Mutating a nanobody against a Fulvivirga protein

The target is a carboxypeptidase-like regulatory domain-containing protein from Fulvivirga: MISSFAVSHKNSYPKAADLSDGSRICLAKTEFMSISGIVISGNGIPLGHASILSPDHDQVTSTSLTGQFSITAPVNGLLEVSCQGHKTMTVTINHSSFLLIMLQPDGL

The starting nanobody, numbered sequentially along its chain: EVQLQASGGGLVQAGGSLRLSCAASRSAFDGNVFGWYRQAPGKQRELVASIDSSGQPQYPDSVKGRFAISRDNAENTVYLQMNSLKPEDTAVYYCNTISMGFDTFWGQGTQVTVSS

Here is the predicted structure of the unmutated complex.
């Protein structure tokens, strides 16, 4: 298995600083990183087919049968994590390249 | 080589507090996620706290507000502060770590007994 934590393959190039009308805006670069992790239920059981969404980067992935995922997202961005039968959770990345995400079961 | 050693268990009165420690080898500490689990007799093991490498904690609702996990990177140690203990918190407590390669390593358990 290739470890995803060792490589950040995508520093975002900034969105074009040049607007079509010729104006220039001094843009802060959005720094991106590879984030990997595991999604579990509250009793430590890995959750397969959970959805991981990076809304700020419009990227989505899903967990493997063992609950593992990898996604590229902004270093200070958010991940939305959902799985059938569990409450959806929003997680702040905070420059962490490896996350454990615990979802609480729905009460239904 | 990853080595984990949990300690700090014991007997405490209901309403009391205990602090568990999980000493980790240096190779296990950087970049890893740590978790505290417990298992009472006849029950399935359950996660009671986790902490990632940035120090972000997570807790199930059953212990939220009563338990606090922390990590001391300088001492390669993870702690579990357990407050307002109840008899139902009686269990063997284990720490574990999950590496970025998704290998999971467990420490030996420490017994916590909460008397009424």
């Amino acid at each position: 298995m290739i470890s995803s934590f060792a490589v950040s393959h995508k520093n975002s190039y900034p969105k074009a600083a040049d607007l079509s009308d010729g104006s220039r805006i001094c843009l802060a670069k959005t720094e991106f990183m590879s984030i990997s992790g595991i999604v579990i239920s509250g009793n430590g059981i890995p959750l397969g087919h959970a959805s991981i969404l990076s809304p700020d980067h419009d990227q989505v992935t899903s967990t493997s049968l063992t609950g593992q995922f990898s996604i590229t997202a902004p270093v200070n961005g958010l991940l939305e994590v959902s799985c059938q039968g569990h409450k959806t959770m929003t997680v702040t990345i905070n420059h962490s390249s490896f996350l454990l995400i615990m979802l609480q079961p729905d009460g239904l | 080589e990853v080595q984990l050693q949990a300690s700090g268990g014991g007997l405490v009165q209901a309403g009391g507090s205990l602090r568990l420690s999980c000493a980790a080898s240096r190779s296990a500490f950087d970049g890893n996620v740590f978790g505290w689990y417990r298992q009472a007799p006849g029950k399935q093991r359950e996660l009671v706290a986790s902490i990632d490498s940035s120090g972000q904690p997570q807790y199930p609702d059953s212990v939220k507000g009563r338990f606090a996990i922390s990590r001391d990177n300088a001492e390669n140690t993870v702690y579990l502060q357990m407050n307002s203990l109840k008899p139902e918190d009686t269990a063997v407590y284990y720490c574990n770590t999950i590496s970025m390669g998704f290998d999971t390593f467990w420490g030996q358990g420490t017994q916590v007994t909460v008397s009424s």

All structures and outcomes here are a structural model's predictions, plausible but not verified by measurement.

What happens when the binder takes Asp52→Ala/Gly101→Arg/Phe102→Ile? It scores far below the starting design, its parent, and the model cannot place it reliably. In CDR3, Phe102 rested against target Gly37, Gln68 and Phe98, a surface isoleucine may cover poorly. Asp52 only grazed the target and Gly101 made no steady contact, but either mutation could contribute.

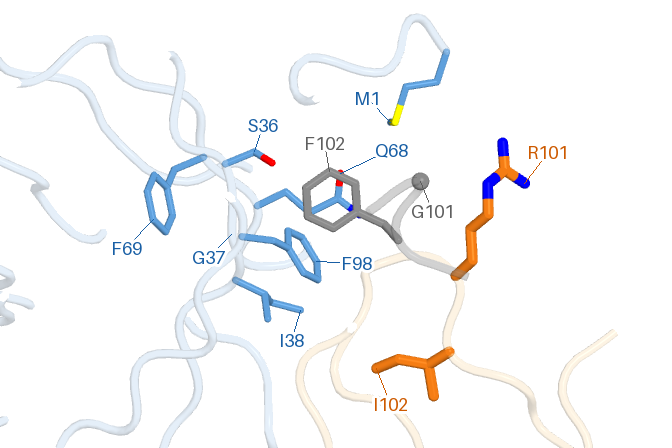
Phe102→Ile/Gly101→Arg overlaid on the parent's pose near target Gly37, Gln68 and Phe98, with old side chains gray, new ones orange and target residues blue. Here and below, any dashes link polar atoms that lie close in one sampled model; the text goes by what most predictions agree on, which may be fewer bonds.

How does Val33→Gly/Tyr59→Asn compare? Predicted binding is much weaker, with no dependable pose. Val33 in CDR1 lay against target Phe98, Leu99 and Leu100, and glycine has no side chain to fill that hydrophobic space. Tyr59 only brushed target Met102 and Gln104, so valine's removal is the likelier cause.

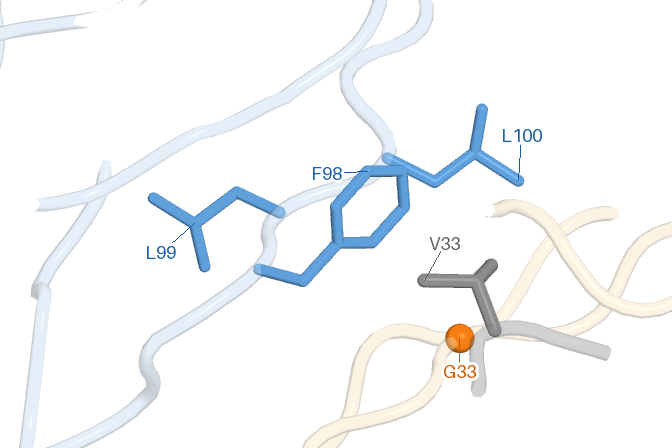
Val33→Gly beside target Phe98, Leu99 and Leu100.

What does Gly31→Glu/Met100→Pro do? The variant is superior by the score and becomes the parent. Binder position 31 still skims target Phe98, and proline packs against that ring as methionine did. These contacts do not explain the gain, though proline may stiffen CDR3 helpfully.

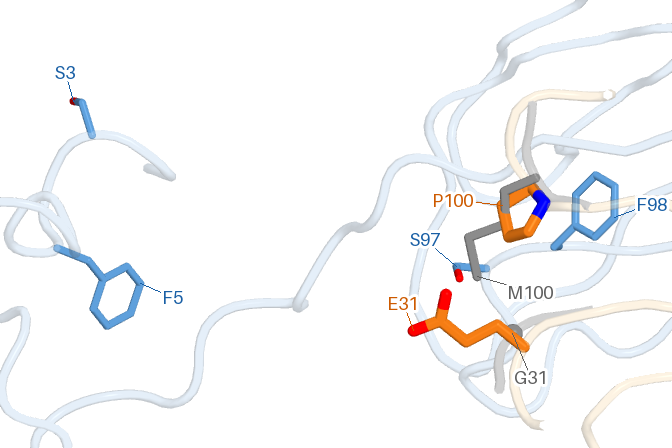
Met100→Pro/Gly31→Glu near target Ser3, Phe5, Ser97 and Phe98.

Where does Ile98→Leu/Pro100→Phe lead? This round ends far below the parent, without a trustworthy pose. The binder's Ile98 touched target Ile38 and Phe98, and its Pro100 also met Phe98. Leucine is a modest change, whereas phenylalanine adds bulk and removes proline's backbone constraint, possibly disturbing the loop.

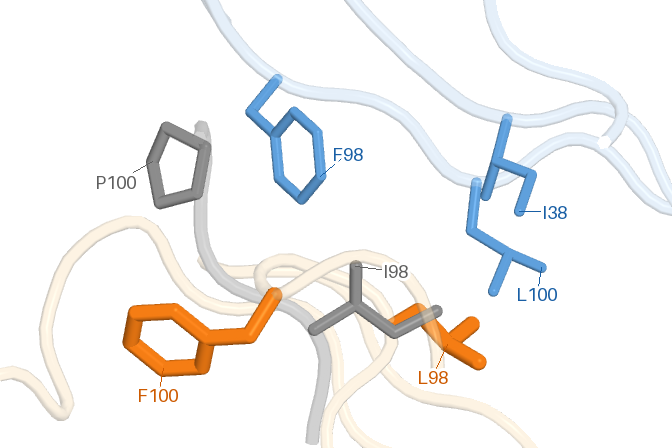
Ile98→Leu/Pro100→Phe overlaid on the parent's pose by target Ile38, Phe98 and Leu100.

And Gln58→Asn/Tyr59→Arg/Pro100→Ile? The result is greatly inferior by the score, and its placement is uncertain. Gln58 in CDR2 hydrogen-bonded to the backbone of target Leu100 and Met102, which the shorter asparagine may not reach. Tyr59's light touch and Pro100's contact with target Phe98 are also at stake, so the cause stays open.

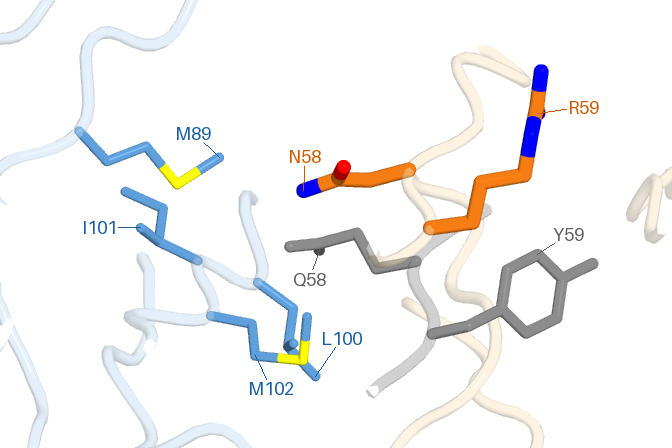
Gln58→Asn/Tyr59→Arg near target Met89, Leu100, Ile101 and Met102.

What comes of Phe34→Met/Gln56→Asn? Predicted binding is stronger, and both mutations are carried forward. In the parent, Gln56 had no steady contact; Asn56 hydrogen-bonds to target Ser96, and binder Asp52 gains a bond to the same serine. The shorter amide may suit this polar loop, although Met34, with no steady contact itself, could help indirectly.

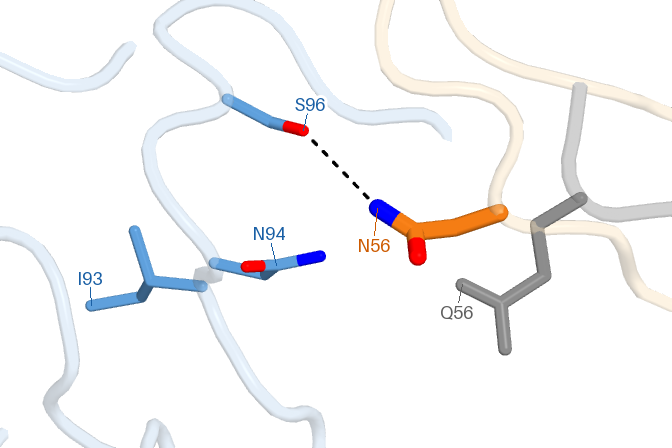
Gln56→Asn beside target Ile93, Asn94 and Ser96.

How does Ser99→Leu/Pro100→Glu/Phe102→Leu fare? It falls far below the parent's score, and the model settles on no pose. Pro100 and Phe102 both leaned on target Phe98, which Ser99 barely reached. Putting a charge beside that ring while removing an aromatic partner plausibly spoils the patch.

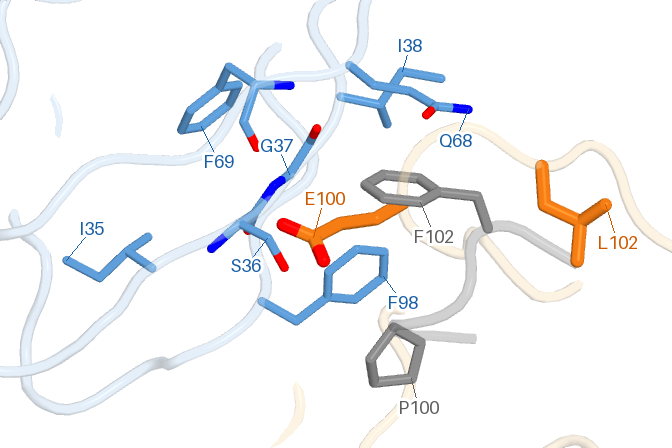
Phe102→Leu/Pro100→Glu overlaid on the parent's pose near target Gly37, Gln68 and Phe98.

What about Ser50→Gly alone? The variant is inferior by the score. Either residue only grazes target Leu100, but the surroundings shift. Binder Leu47 trades target Met102 for Gly44, Gln58 gains packing on target Leu100 and Met102, and Asp52 and Asn56 lose their bonds to target Ser96. Serine may therefore help hold CDR2 in position.

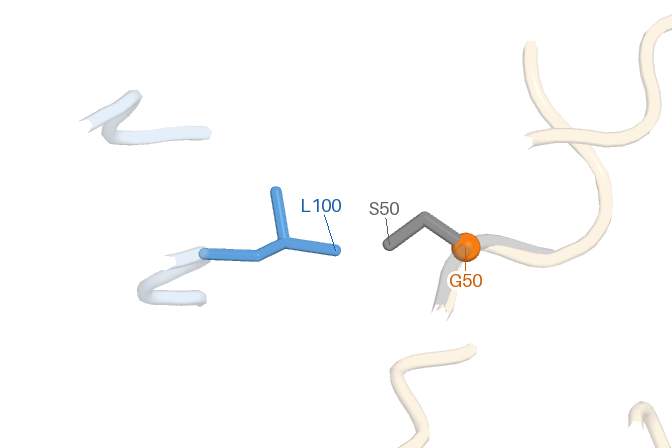
Ser50→Gly near target Leu100, with the parent overlaid on the new pose.

What follows from Asp52→Tyr/Ser54→Asp? Predicted binding becomes far weaker, and no reliable pose emerges. Both original CDR2 residues hydrogen-bonded to target Ser96. Tyrosine may be too large for this spot, and aspartate brings a charge where a neutral hydroxyl served.

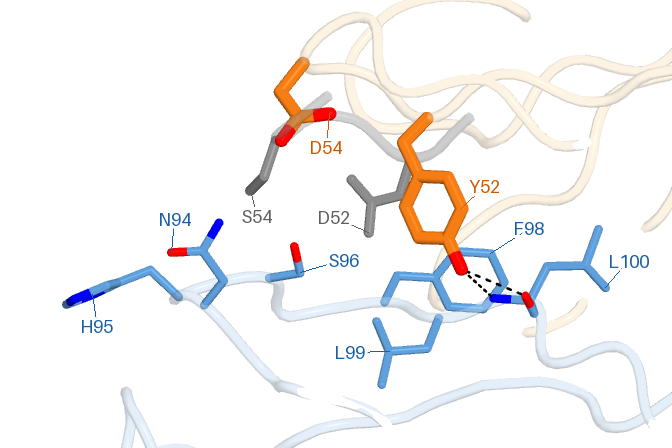
Asp52→Tyr/Ser54→Asp near target Asn94, His95, Ser96 and Phe98.

How does the binder respond to Ile98→Ala/Phe102→Ser? It scores far below the parent and cannot be placed with confidence. Both original side chains covered target Phe98, with Phe102 also reaching Gly37 and Gln68. Shrinking them together probably removes too much hydrophobic contact.

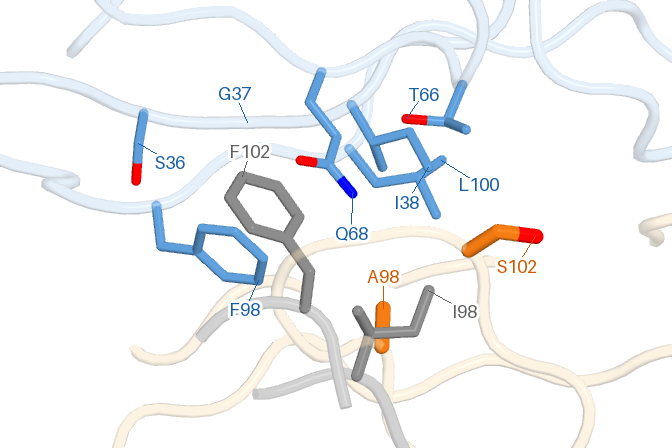
Phe102→Ser/Ile98→Ala overlaid on the parent's pose by target Gly37, Ile38, Gln68 and Phe98.

What is the effect of Pro100→Ser/Phe102→Met? By the score it is far inferior, with an unresolved pose. Two rings that met target Phe98 give way to a small polar residue and a flexible chain. Methionine is hydrophobic, so shape or rigidity may matter here too.

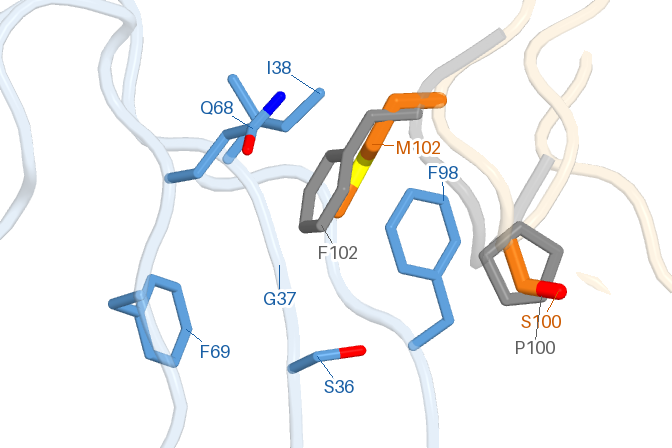
Phe102→Met/Pro100→Ser near target Gly37, Ile38, Gln68 and Phe98.

What does Ile98→Leu do by itself? It scores about level with the parent, which stays. Leucine packs against target Phe98 just as isoleucine did. This tolerance suggests that Pro100→Phe drove the earlier paired loss, although the parent has since changed.

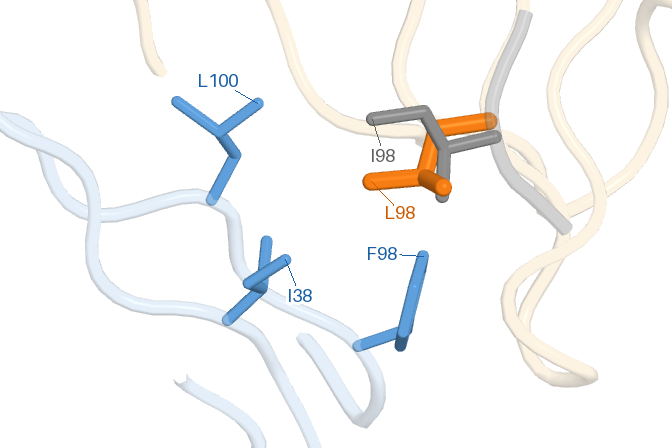
Ile98→Leu beside target Ile38, Phe98 and Leu100.

And Ser54→Thr/Ile98→Leu/Gly101→Ser? This combination scores above the parent and replaces it. Thr54 keeps serine's hydrogen bond to target Ser96, packs against that residue and adds a bond to the backbone of target Asn94. Binder Leu98 now also reaches target Leu100, and Phe102 gains target Ile38, while position 101 still makes no steady contact. Threonine's extra methyl may improve the fit, but its share is not isolated.

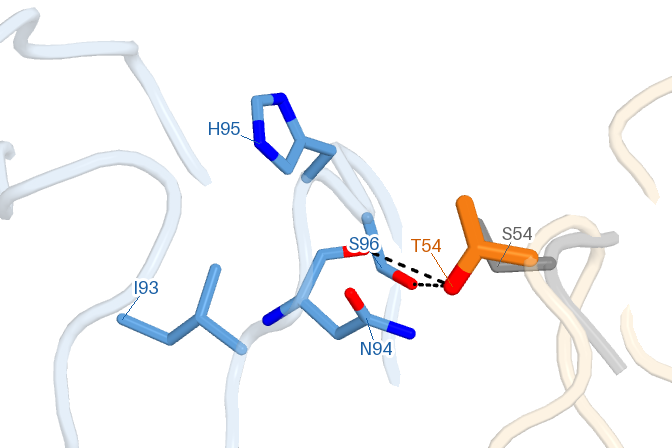
Ser54→Thr beside target Ile93, Asn94, His95 and Ser96.

Where does Val33→Trp/Asp52→Phe leave the design? Predicted binding is much weaker, and the pose becomes unreliable. Val33 fitted against target Phe98 and Leu100, while Asp52 bonded to target Ser96. Two large rings may crowd the interface, and phenylalanine cannot keep that hydrogen bond.

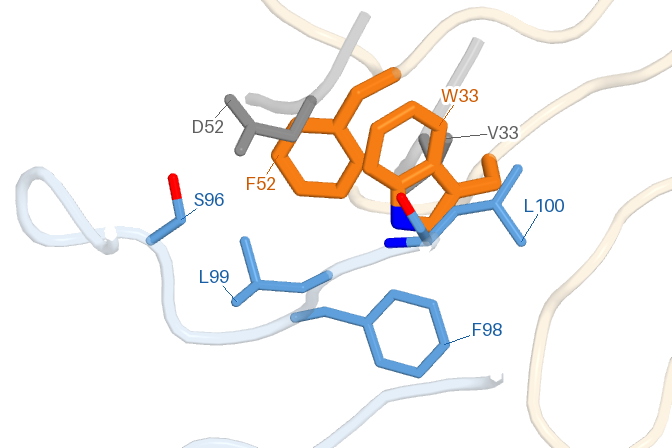
Val33→Trp/Asp52→Phe near target Ser96, Phe98, Leu99 and Leu100.

What does Pro57→Thr bring? It is superior by the score and becomes the parent. Neither residue touches the target steadily, yet binder Thr54 gains a hydrogen bond from its own backbone to target Asn94. Removing proline may let CDR2 settle against the target's loop.

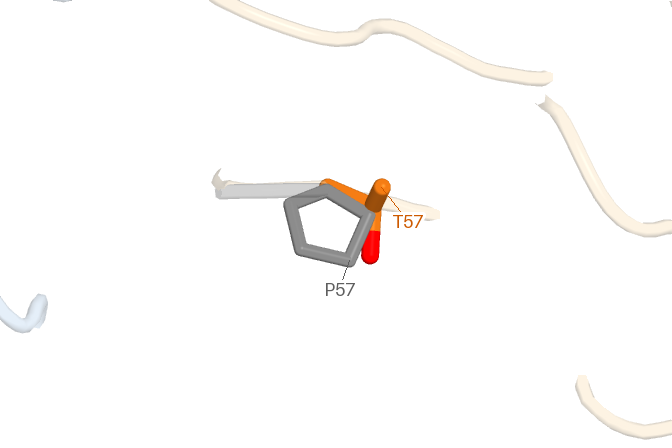
Pro57→Thr, with no target residue close enough to be drawn.

How does Thr54→Asp/Pro100→Ala turn out? It scores far below the parent. Asp54 hydrogen-bonds to target Ser96 but loses threonine's packing there and its bonds to target Asn94. Binder Asn56 also loses its bond to the backbone of target Ile93, and Gln58 its contact with target Met89. Ala100 still touches target Phe98, so the visible damage is in CDR2, though either mutation could contribute.

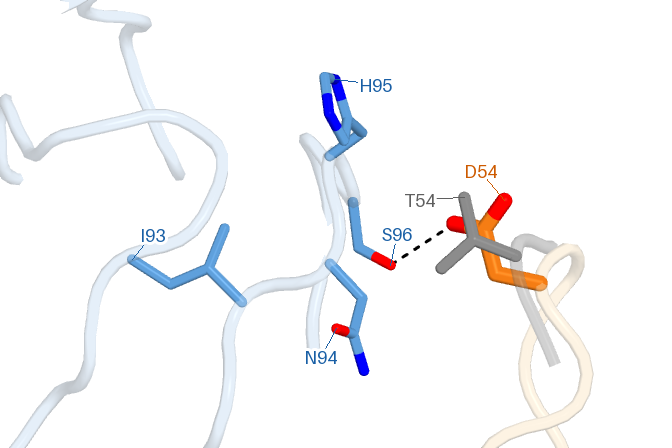
Thr54→Asp beside target Ile93, Asn94, His95 and Ser96.

The best design is thus the one from the Pro57→Thr round. It carries Gly31→Glu/Phe34→Met/Ser54→Thr/Gln56→Asn/Pro57→Thr/Ile98→Leu/Met100→Pro/Gly101→Ser and scores far above the start, with a confidently modelled interface.

Its sequence is: EVQLQASGGGLVQAGGSLRLSCAASRSAFDENVMGWYRQAPGKQRELVASIDSTGNTQYPDSVKGRFAISRDNAENTVYLQMNSLKPEDTAVYYCNTLSPSFDTFWGQGTQVTVSS

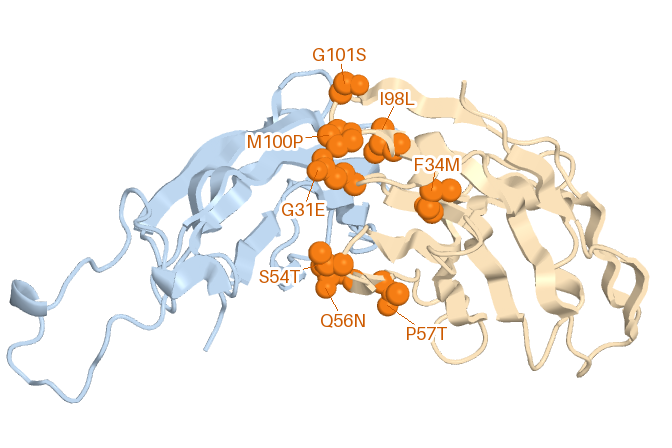
The final complex, with the target pale blue, the binder pale orange and side chains that differ from the start as orange spheres.

The predictions favor a binder that surrounds target Phe98 with well-fitted hydrophobic side chains: valine at 33, leucine or isoleucine at 98, proline at 100 and phenylalanine at 102. At the target's loop from Ile93 to Ser96, they favor compact polar residues, namely Asp52, Thr54 and Asn56, apparently supported by Ser50 and Thr57. Binder Gln58 bonds to the backbone of target Leu100 and Met102, while framework Leu47 and Pro60 pack against Met102. Leu47 also pairs backbones with target Gly42, binder Gln44 hydrogen-bonds to target Asn43, and binder Asp61 forms a salt bridge with target Lys87.

The predictions disfavor glycine at binder position 50. Less certainly, because these mutations came in combinations, they disfavor replacing Phe102 or Pro100, glycine or tryptophan at 33, aromatic rings at 52, aspartate at 54 and a shorter side chain at 58.